Designing an Antibody Fv Against a Bacteriophage Protein

The target is a small bacteriophage protein, possibly one domain of a larger chain. The site considered here is a surface of beta strands and an adjoining loop, bearing charged, polar and hydrophobic side chains.

Target sequence: MDTNTFTKGIYTAKAHTRKADGGQFEGYVILTRDEGDTPDNTVYEVGATSSSEEEAFEEAKALAHRILGEIEL

Starting Fv: VH: EVQLVESGGGVVQPGGSLRLSCVASGFTFSHFAMNWVRQAPGKGLEWVAFVSYDGSNKYYAESVRGRFTISRDDSKNTVFLQMDSLRPEDTAIYYCAKDERVNVRGGGRPLLQHWGQGTLVTVSS VL: QSALTQPASVSGSPGQSITISCTGTTSDIGGYNYVSWYQQHPGKAPKAIIFDVDIRLSGISNRFSGSKFGNTASLTISGLQAEDEADYYCAAYGKGKSSLFGGGTKVTVL

This is the structural model for those sequences.
């Protein structure tokens, strides 16, 4: 099971990181809504940077949980 | 389903004005930045303007700066492009495009998954 | 003035791999990882396929991949198919928080 991937109904939230300026890292989440053949993608930024990729990833996972928690099925 | 519907295109003489509208549905409009992108007949894409999700930041291509103004009205789920001092080189299909990133204030991070059908602007004498 | 440079056309036979380049400067592609790629079939609005250099949108075939080296981003299409025949555009960060598009590449499937 991929620990960066969380689901609720037709929604899937995947946590990601990327490199940022000054050796920092940024977390983000891709939220996918799959209603048949044409998935809809939405990107959420954590907004803050972290000095380690692991910290940025933990922030992104926390954000993924918050996003899914706001969705009413 | 996300839908973007542009309107307001037409034929206008050089020096004239047009106002384009793009009505959005199927998403929480106030969470997303919006863009205008144009494509002259037989040519490539050219980004034109950006407005942040909260309307606080607006950015323009150098080719239109000072002549075009982007704005948004969240109560109507609508983004506008006011085009003044139009030139023949402004002739293009104008697309409204939704940025897929939530709560974006800054430009320069294009991720335009949803586009409208486009509205044609022709500037000729 | 800071248009991103793409080849005007690229062609390949079904099943082959092709690569489309997108070259900018240290101020755009070289300095930032905000490259996205768009596919446009004739008469249609563009469709996003890849963002942030190499991240594929959900629903996009894994035959599409992205990469970047220095000031050049690349889109690779493996297992080329007839439906891949389209115009392809890169987009990137531009000066003053603008966005830049490349000039477009027409892909022909032979």
């Amino acid at each position: 099971m991929d620990t960066n991937t969380f689901t609720k109904g037709i929604y899937t939230a995947k946590a990601h990181t990327r490199k940022a300026d000054g050796g920092q890292f940024e977390g983000y989440v891709i939220l996918t809504r799959d209603e048949g053949d044409t998935p809809d993608n939405t990107v959420y930024e954590v907004g803050a940077t972290s000095s380690s990729e692991e910290e940025a990833f933990e922030e992104a996972k926390a954000l993924a949980h918050r996003i899914l928690g706001e969705i009413e099925l | 389903e996300v839908q973007l519907v542009e309107s307001g295109g037409g034929v206008v003489q050089p020096g004239g004005s047009l106002r384009l509208s793009c009505v959005a549905s199927g998403f929480t409009f106030s969470h997303f930045a919006m863009n205008w992108v144009r494509q002259a007949p037989g040519k490539g894409l050219e980004w034109v303007a950006f407005v942040s999700y909260d309307g606080s930041n607006k950015y323009y291509a150098e080719s239109v700066r000072g002549r075009f103004t982007i704005s948004r009205d969240d109560s109507k789920n609508t983004v506008f492009l006011q085009m003044d001092s139009l030139r023949p080189e402004d002739t293009a299909i104008y697309y409204c495009a939704k940025d897929e990133r939530v709560n974006v204030r800054g430009g320069g991070r294009p991720l335009l998954q949803h586009w409208g059908q486009g509205t044609l602007v022709t500037v000729s004498s | 003035q800071s248009a991103l440079t793409q080849p005007a056309s690229v062609s390949g036979s079904p099943g082959q791999s092709i690569t489309i380049s997108c070259t900018g400067t240290t101020s755009d592609i070289g300095g930032y990882n905000y490259v996205s790629w768009y596919q446009q079939h004739p008469g249609k609005a563009p469709k996003a396929i890849i963002f942030d250099v190499d991240i594929r949108l959900s629903g996009i075939s894994n035959r599409f991949s992205g990469s970047k080296f220095g000031n050049t981003a690349s889109l690779t299409i493996s297992g080329l198919q007839a439906e891949d025949e389209a115009d392809y555009y890169c987009a990137a960060y531009g000066k003053g928080k603008s966005s830049l598009f490349g000039g477009g590449t027409k892909v022909t499937v032979l």

Binder residues are labeled HC (heavy chain) or LC (light chain) and numbered sequentially along each chain; unlabeled residues belong to the target. All structures and changes in binding described here are a model's predictions, not experimental observations. Each mutant is compared with the parent, the best design up to that point. The first parent is the starting Fv, which the model cannot place reliably on the target.

1. HC L111Y, in CDR-H3, is predicted to be harmful. Neither the parent nor the mutant docks convincingly, so no contacts are available to explain the loss. The starting Fv remains the parent.

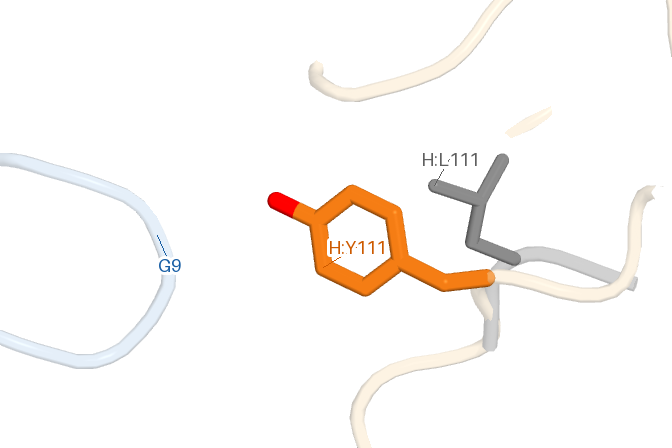
HC L111Y near target Gly9, with the old binder laid onto the new pose; in the close-ups, old side chains are gray, new ones orange and target residues blue. The close-ups each come from a single predicted structure, whose polar contacts are dashed; the description keeps to bonds found in a majority of the models.

2. HC E100N with LC S98N gives a large predicted gain. A defined complex appears, in which HC Asn100 of CDR-H3 hydrogen-bonds to Asp40 and the Asn41 backbone, rests against Asn41, and pairs backbone to backbone with Val43. A neutral amide can donate a hydrogen bond to Asp40, whereas glutamate would likely be repelled. LC Asn98, in CDR-L3, makes no lasting contact, so the HC replacement is the likelier cause, although it is not tested alone. Both are carried forward.

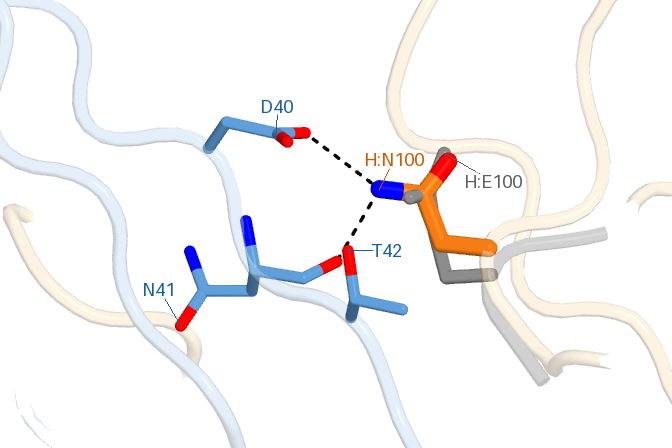
HC E100N with target Asp40, Asn41 and Thr42.

3. The combination of HC Q113F, LC D52K and LC L57Y scores far below the parent, and the binding mode becomes uncertain. In the parent, HC Gln113 of CDR-H3 lies against Asp40 and hydrogen-bonds to the backbone of Pro39 and Asn41. In CDR-L2, LC Asp52 forms a salt bridge with Arg18 and LC Leu57 touches Asn41. Phenylalanine cannot supply those hydrogen bonds, lysine would face a like charge, and tyrosine may crowd the loop. Any of these could contribute, and none is kept.

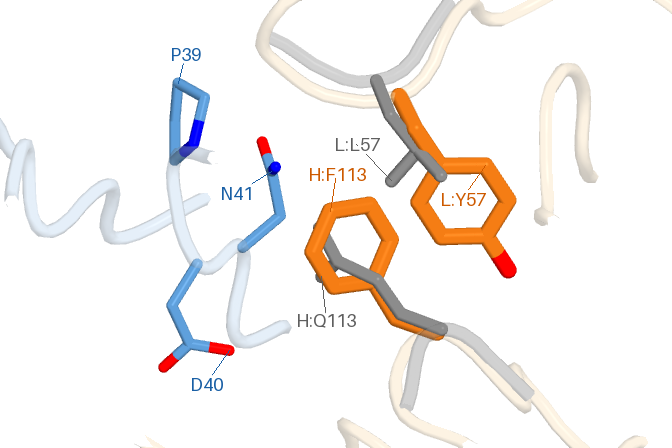
HC Q113F and LC L57Y, laid onto the parent's pose, with target Pro39, Asp40 and Asn41.

4. HC L111Y, now in a docked parent, underperforms in silico. Tyrosine keeps leucine's contact with Val43 and adds a hydrogen bond to Arg18, while LC Tyr34 reaches Arg18 and Glu26. However, HC Asn100 no longer rests against Asn41, LC Ile55 leaves Tyr28, and the HC Gly26 backbone loses its bond to Arg33. The larger ring seems to shift the interface at a net cost, so leucine stays.

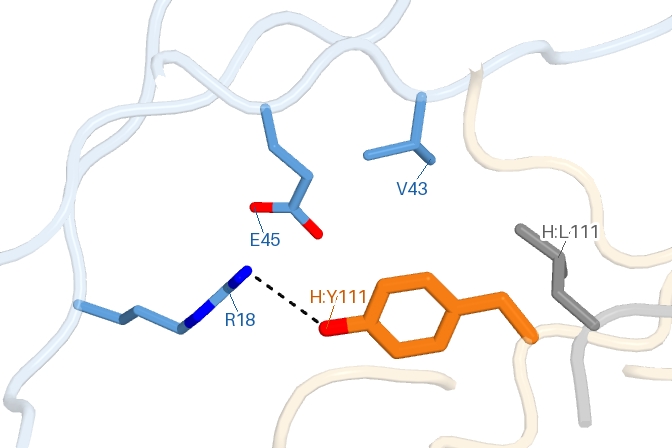
HC L111Y with target Arg18, Val43 and Glu45.

5. Together, HC K98R, HC H114Y and LC S58R are strongly disfavored by the calculation. All three positions face the target loop in the parent: HC Lys98 grazes Asp40, HC His114 hydrogen-bonds to it, and LC Ser58 sits against Thr32 and Pro39 with a backbone hydrogen bond to Asn41. The mutant has no dependable placement. Each new side chain is larger, which suggests crowding, and the parent is retained.

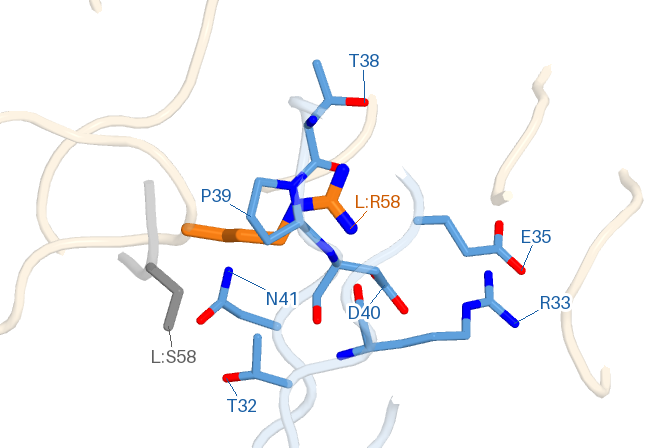
LC S58R, laid onto the parent's pose, with target Thr32, Arg33, Glu35 and Thr38 through Asn41.

6. HC R105T with HC L111Y produces a large predicted loss. Position 105, in CDR-H3, has no persistent contact as either residue. HC Tyr111 again touches Val43 and bonds to Arg18, and LC Tyr32 and Tyr34 gain contacts. HC Asn100 again loses its fit against Asn41, and HC Arg101 gives up its salt bridge to Glu45, though it also moves away from the like-charged Arg18. The contacts do not clearly explain why the loss exceeds that of tyrosine alone. The pair is dropped.

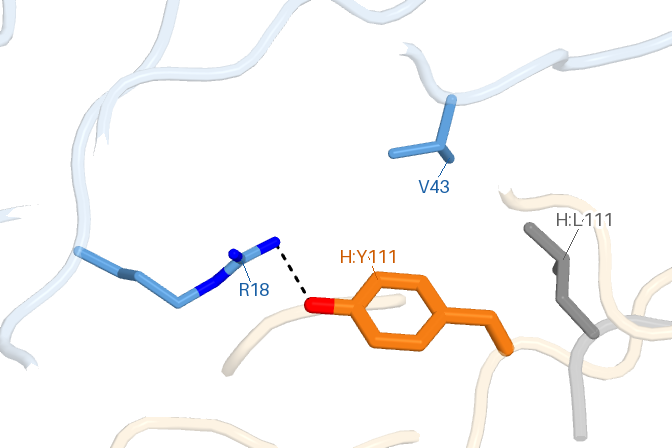
HC L111Y with target Arg18 and Val43.

7. The mutant carrying HC R105T, LC Y32R and LC N33D outperforms the parent in silico. Two previously idle CDR-L1 positions now engage the target. LC Arg32 lies against Ala20 and forms a salt bridge with Asp21, while LC Asp33 nestles beside Arg18 and Lys19 and hydrogen-bonds to the Lys19 backbone. Neighboring LC Tyr34 meets Arg18, Ala20 and Glu26. Matching charges along this strand plausibly outweighs lost contacts, including the bridge from HC Arg101 to Glu45. HC Thr105 stays clear of the target, and all three replacements are carried forward.

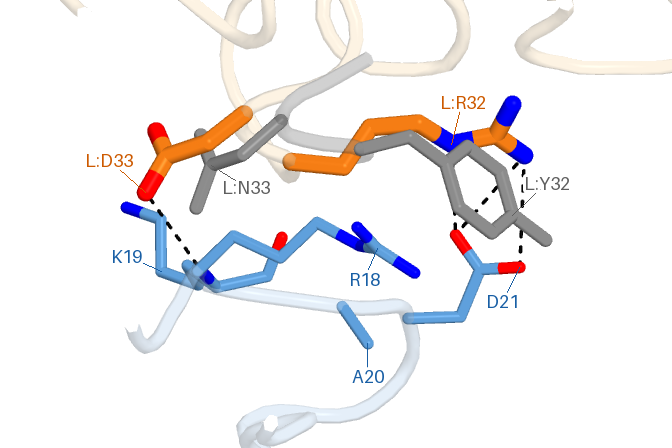
LC N33D and Y32R with target Arg18, Lys19, Ala20 and Asp21, the old binder laid onto the new pose.

8. HC V104A with LC Y93K is predicted to be helpful. Position 104 of CDR-H3 is out of contact before and after. In CDR-L3, LC Lys93 just reaches Asp21, which the tyrosine did not engage. Extra positive charge near this acid may help, but so faint a contact explains little. This mutant becomes the parent.

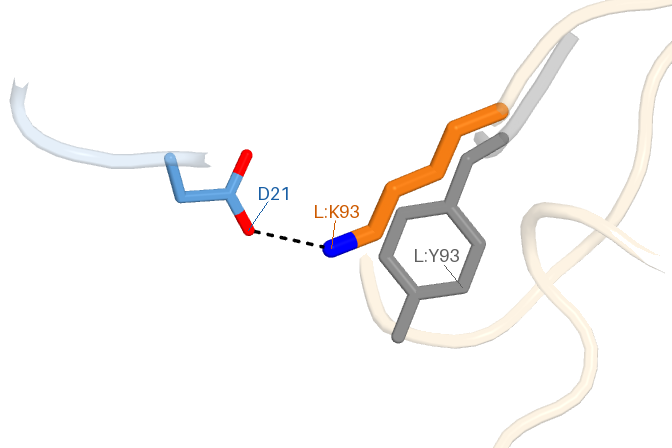
LC Y93K with target Asp21.

9. HC Q113K with LC R32Y brings a large predicted loss, and the model no longer settles on a complex. The replacements remove the glutamine that bonds to the Asn41 backbone and the arginine that pairs with Asp21. Disturbing both ends of the site at once is a likely explanation, and neither change is kept.

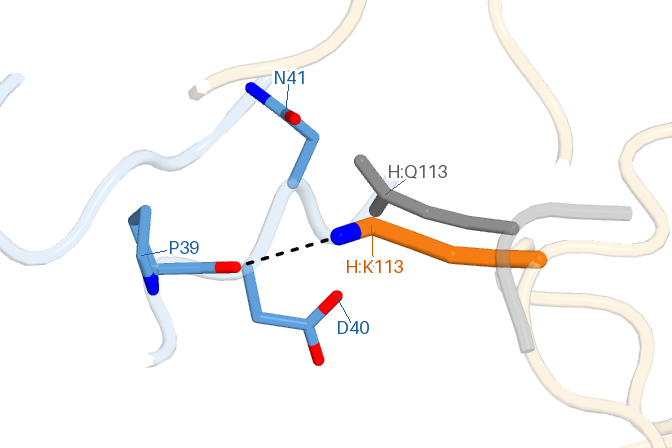
HC Q113K with target Pro39, Asp40 and Asn41.

10. The pair HC F32N and HC L111H scores far below the parent. HC Phe32, in CDR-H1, rests on Thr42, and the smaller, polar asparagine loses that contact. HC His111 sits against Val43, which leucine only brushed. HC Gln113 gains a bond to the Pro39 backbone, but LC Phe51 leaves Tyr28 and LC Tyr34 leaves Ala20. Poorer nonpolar packing may be responsible. The parent stands.

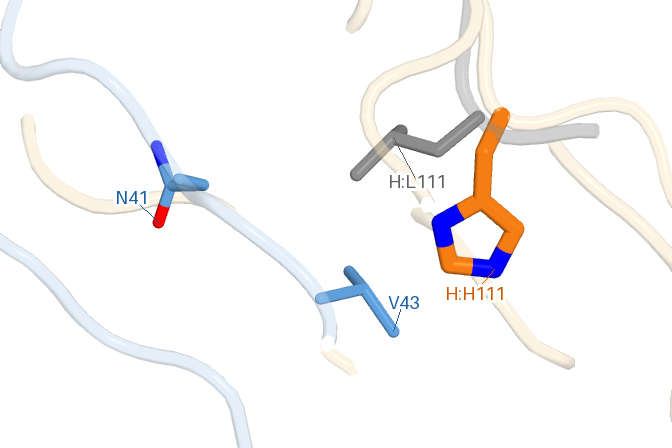
HC L111H with target Asn41 and Val43.

11. HC R109L, LC D52Y and LC L57S are jointly disfavored by the calculation. HC Arg109 of CDR-H3 bridges to Glu26 and Glu45 despite lying beside Arg18; leucine makes no stable contact. LC Tyr52 spreads over Arg18, Tyr28 and Val43 and bonds to Glu45, but forfeits aspartate's salt bridge to Arg18 and hydrogen bond to Tyr28. LC Ser57 hardly reaches Asn41, and HC Asn100 loses its bond to Asp40. The added packing and a restored bridge from HC Arg101 to Glu45 apparently do not compensate, so the set is dropped.

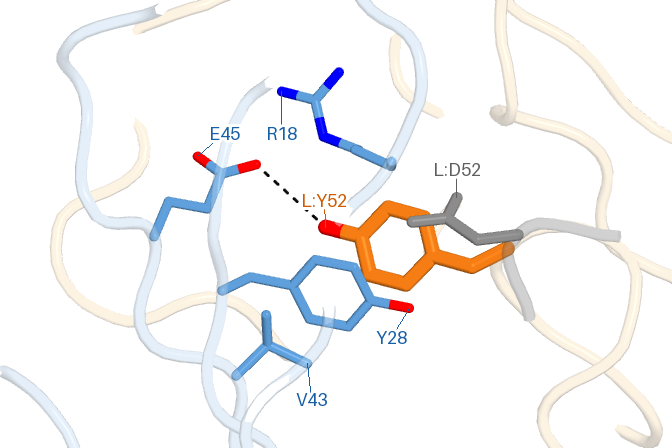
LC D52Y with target Arg18, Tyr28, Val43 and Glu45.

12. LC Y34S, in CDR-L1, yields a predicted gain. Serine gives up the tyrosine's contacts with Arg18 and Ala20 and its hydrogen bond to Glu26, and LC Asp52 loses its salt bridge to Arg18. In exchange, LC Ile55 settles onto Tyr28 and Ile30. Removing the ring may let CDR-L2 seat better on this hydrophobic patch, which illustrates that a residue can make contacts and still be a net cost. Serine is carried forward.

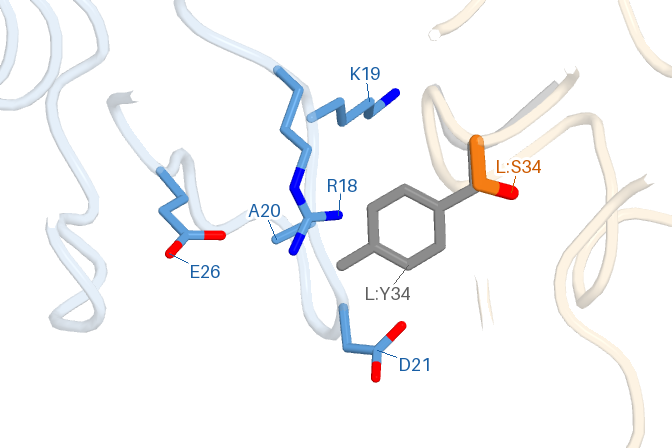
LC Y34S with target Arg18, Lys19, Ala20, Asp21 and Glu26.

13. Restoring two starting residues, through HC N100E and LC R32Y, is predicted to be very harmful. HC Glu100 keeps the backbone pairing with Val43 but loses asparagine's contacts with Asp40 and Asn41. LC Tyr32 touches and hydrogen-bonds to Asp21 in place of the salt bridge, and LC Asp33 loses its backbone pairing with Lys19. The result fits a preference for amide and arginine near these target acids, without separating their effects. The parent is retained.

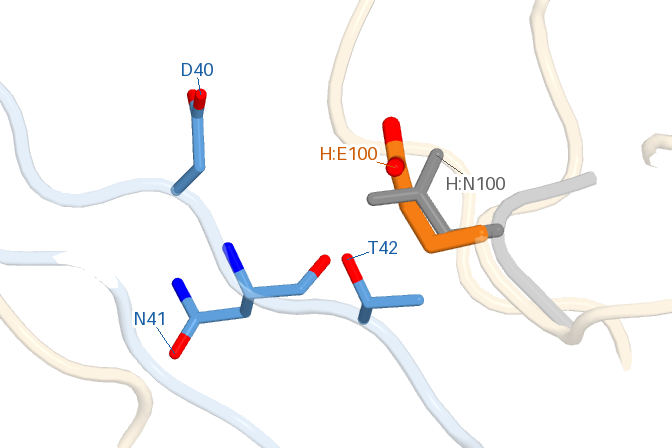
HC N100E with target Asp40, Asn41 and Thr42.

14. HC F32D with LC D33H underperforms badly in silico. The Fv adopts a different pose, in which HC Asp32 lacks phenylalanine's contact with Thr42 and LC His33 lacks aspartate's hold on Arg18 and Lys19. Both positions may help fix the orientation, and neither replacement is kept.

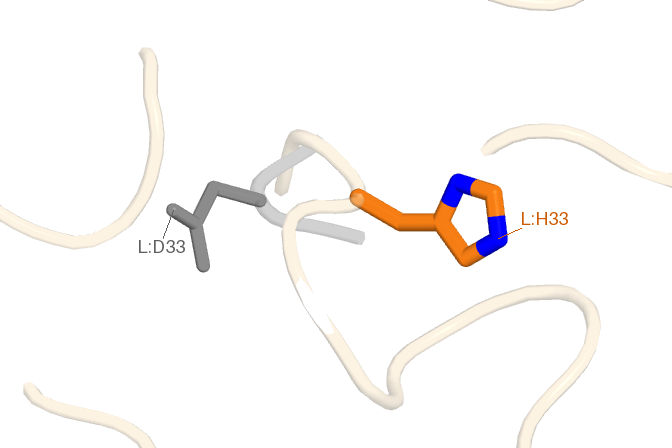
LC D33H, with the old binder laid onto the new pose and no target residue near enough to draw.

15. The triple mutant HC L111F, LC D52W and LC K93H scores far below the parent. HC Phe111 leans on Val43, and LC Trp52 covers Arg18, Tyr28 and Glu45 but loses the hydrogen bond to Tyr28. LC position 93 makes no lasting contact as either residue. LC Ile55 lifts off Ile30 and LC Ser58 loses its backbone bond to Asn41, suggesting that the large rings displace CDR-L2. The parent stands.

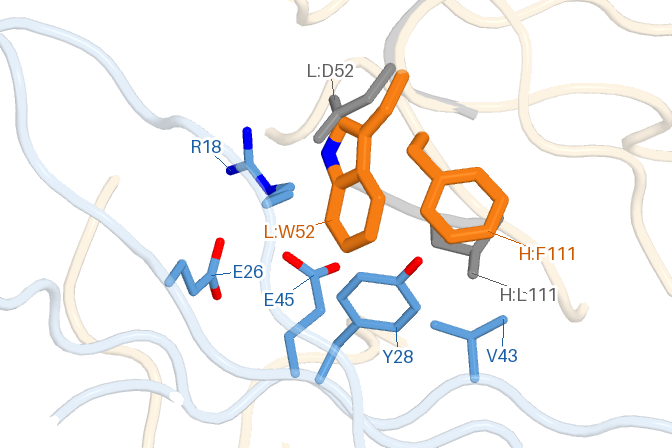
LC D52W and HC L111F with target Arg18, Glu26, Tyr28, Val43 and Glu45, the old binder laid onto the new pose.

The best design is mutant 12, which carries HC E100N, V104A and R105T and LC Y32R, N33D, Y34S, Y93K and S98N. It scores far above the starting Fv, and its interface is predicted with confidence.

Final Fv: VH: EVQLVESGGGVVQPGGSLRLSCVASGFTFSHFAMNWVRQAPGKGLEWVAFVSYDGSNKYYAESVRGRFTISRDDSKNTVFLQMDSLRPEDTAIYYCAKDNRVNATGGGRPLLQHWGQGTLVTVSS VL: QSALTQPASVSGSPGQSITISCTGTTSDIGGRDSVSWYQQHPGKAPKAIIFDVDIRLSGISNRFSGSKFGNTASLTISGLQAEDEADYYCAAKGKGKNSLFGGGTKVTVL

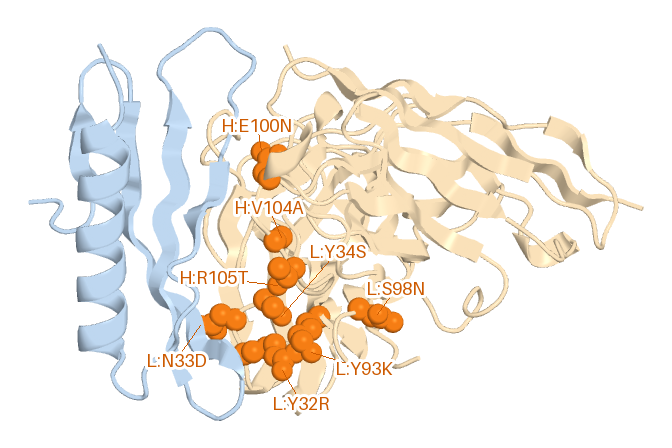
The final complex, with the target pale blue, the binder pale orange and side chains that differ from the start as orange spheres.

At the Pro39 to Asn41 loop, the predictions favor neutral hydrogen-bonding side chains: HC Asn100, Gln113 and His114, supported by LC Leu57 and a small LC Ser58. Along the next strand, HC Asn100 and Val102 pair with the Val43 backbone, HC Phe32 covers Thr42, and HC Arg101 and Arg109 balance Glu45. Across the sheet, the preference is for complementary charge, with LC Arg32 at Asp21 and LC Asp33 beside Arg18 and Lys19. Tyr28 and its neighbors suit the hydrophobic LC Phe51 and Ile55, with LC Asp52 supplying a hydrogen bond.

The calculation disfavors tyrosine at HC 111 and LC 34, both tested alone. Combined replacements also argue, less directly, against other rings at HC 111, large residues at LC 52, polar residues at HC 32, an acid at HC 100 and added bulk around the target loop.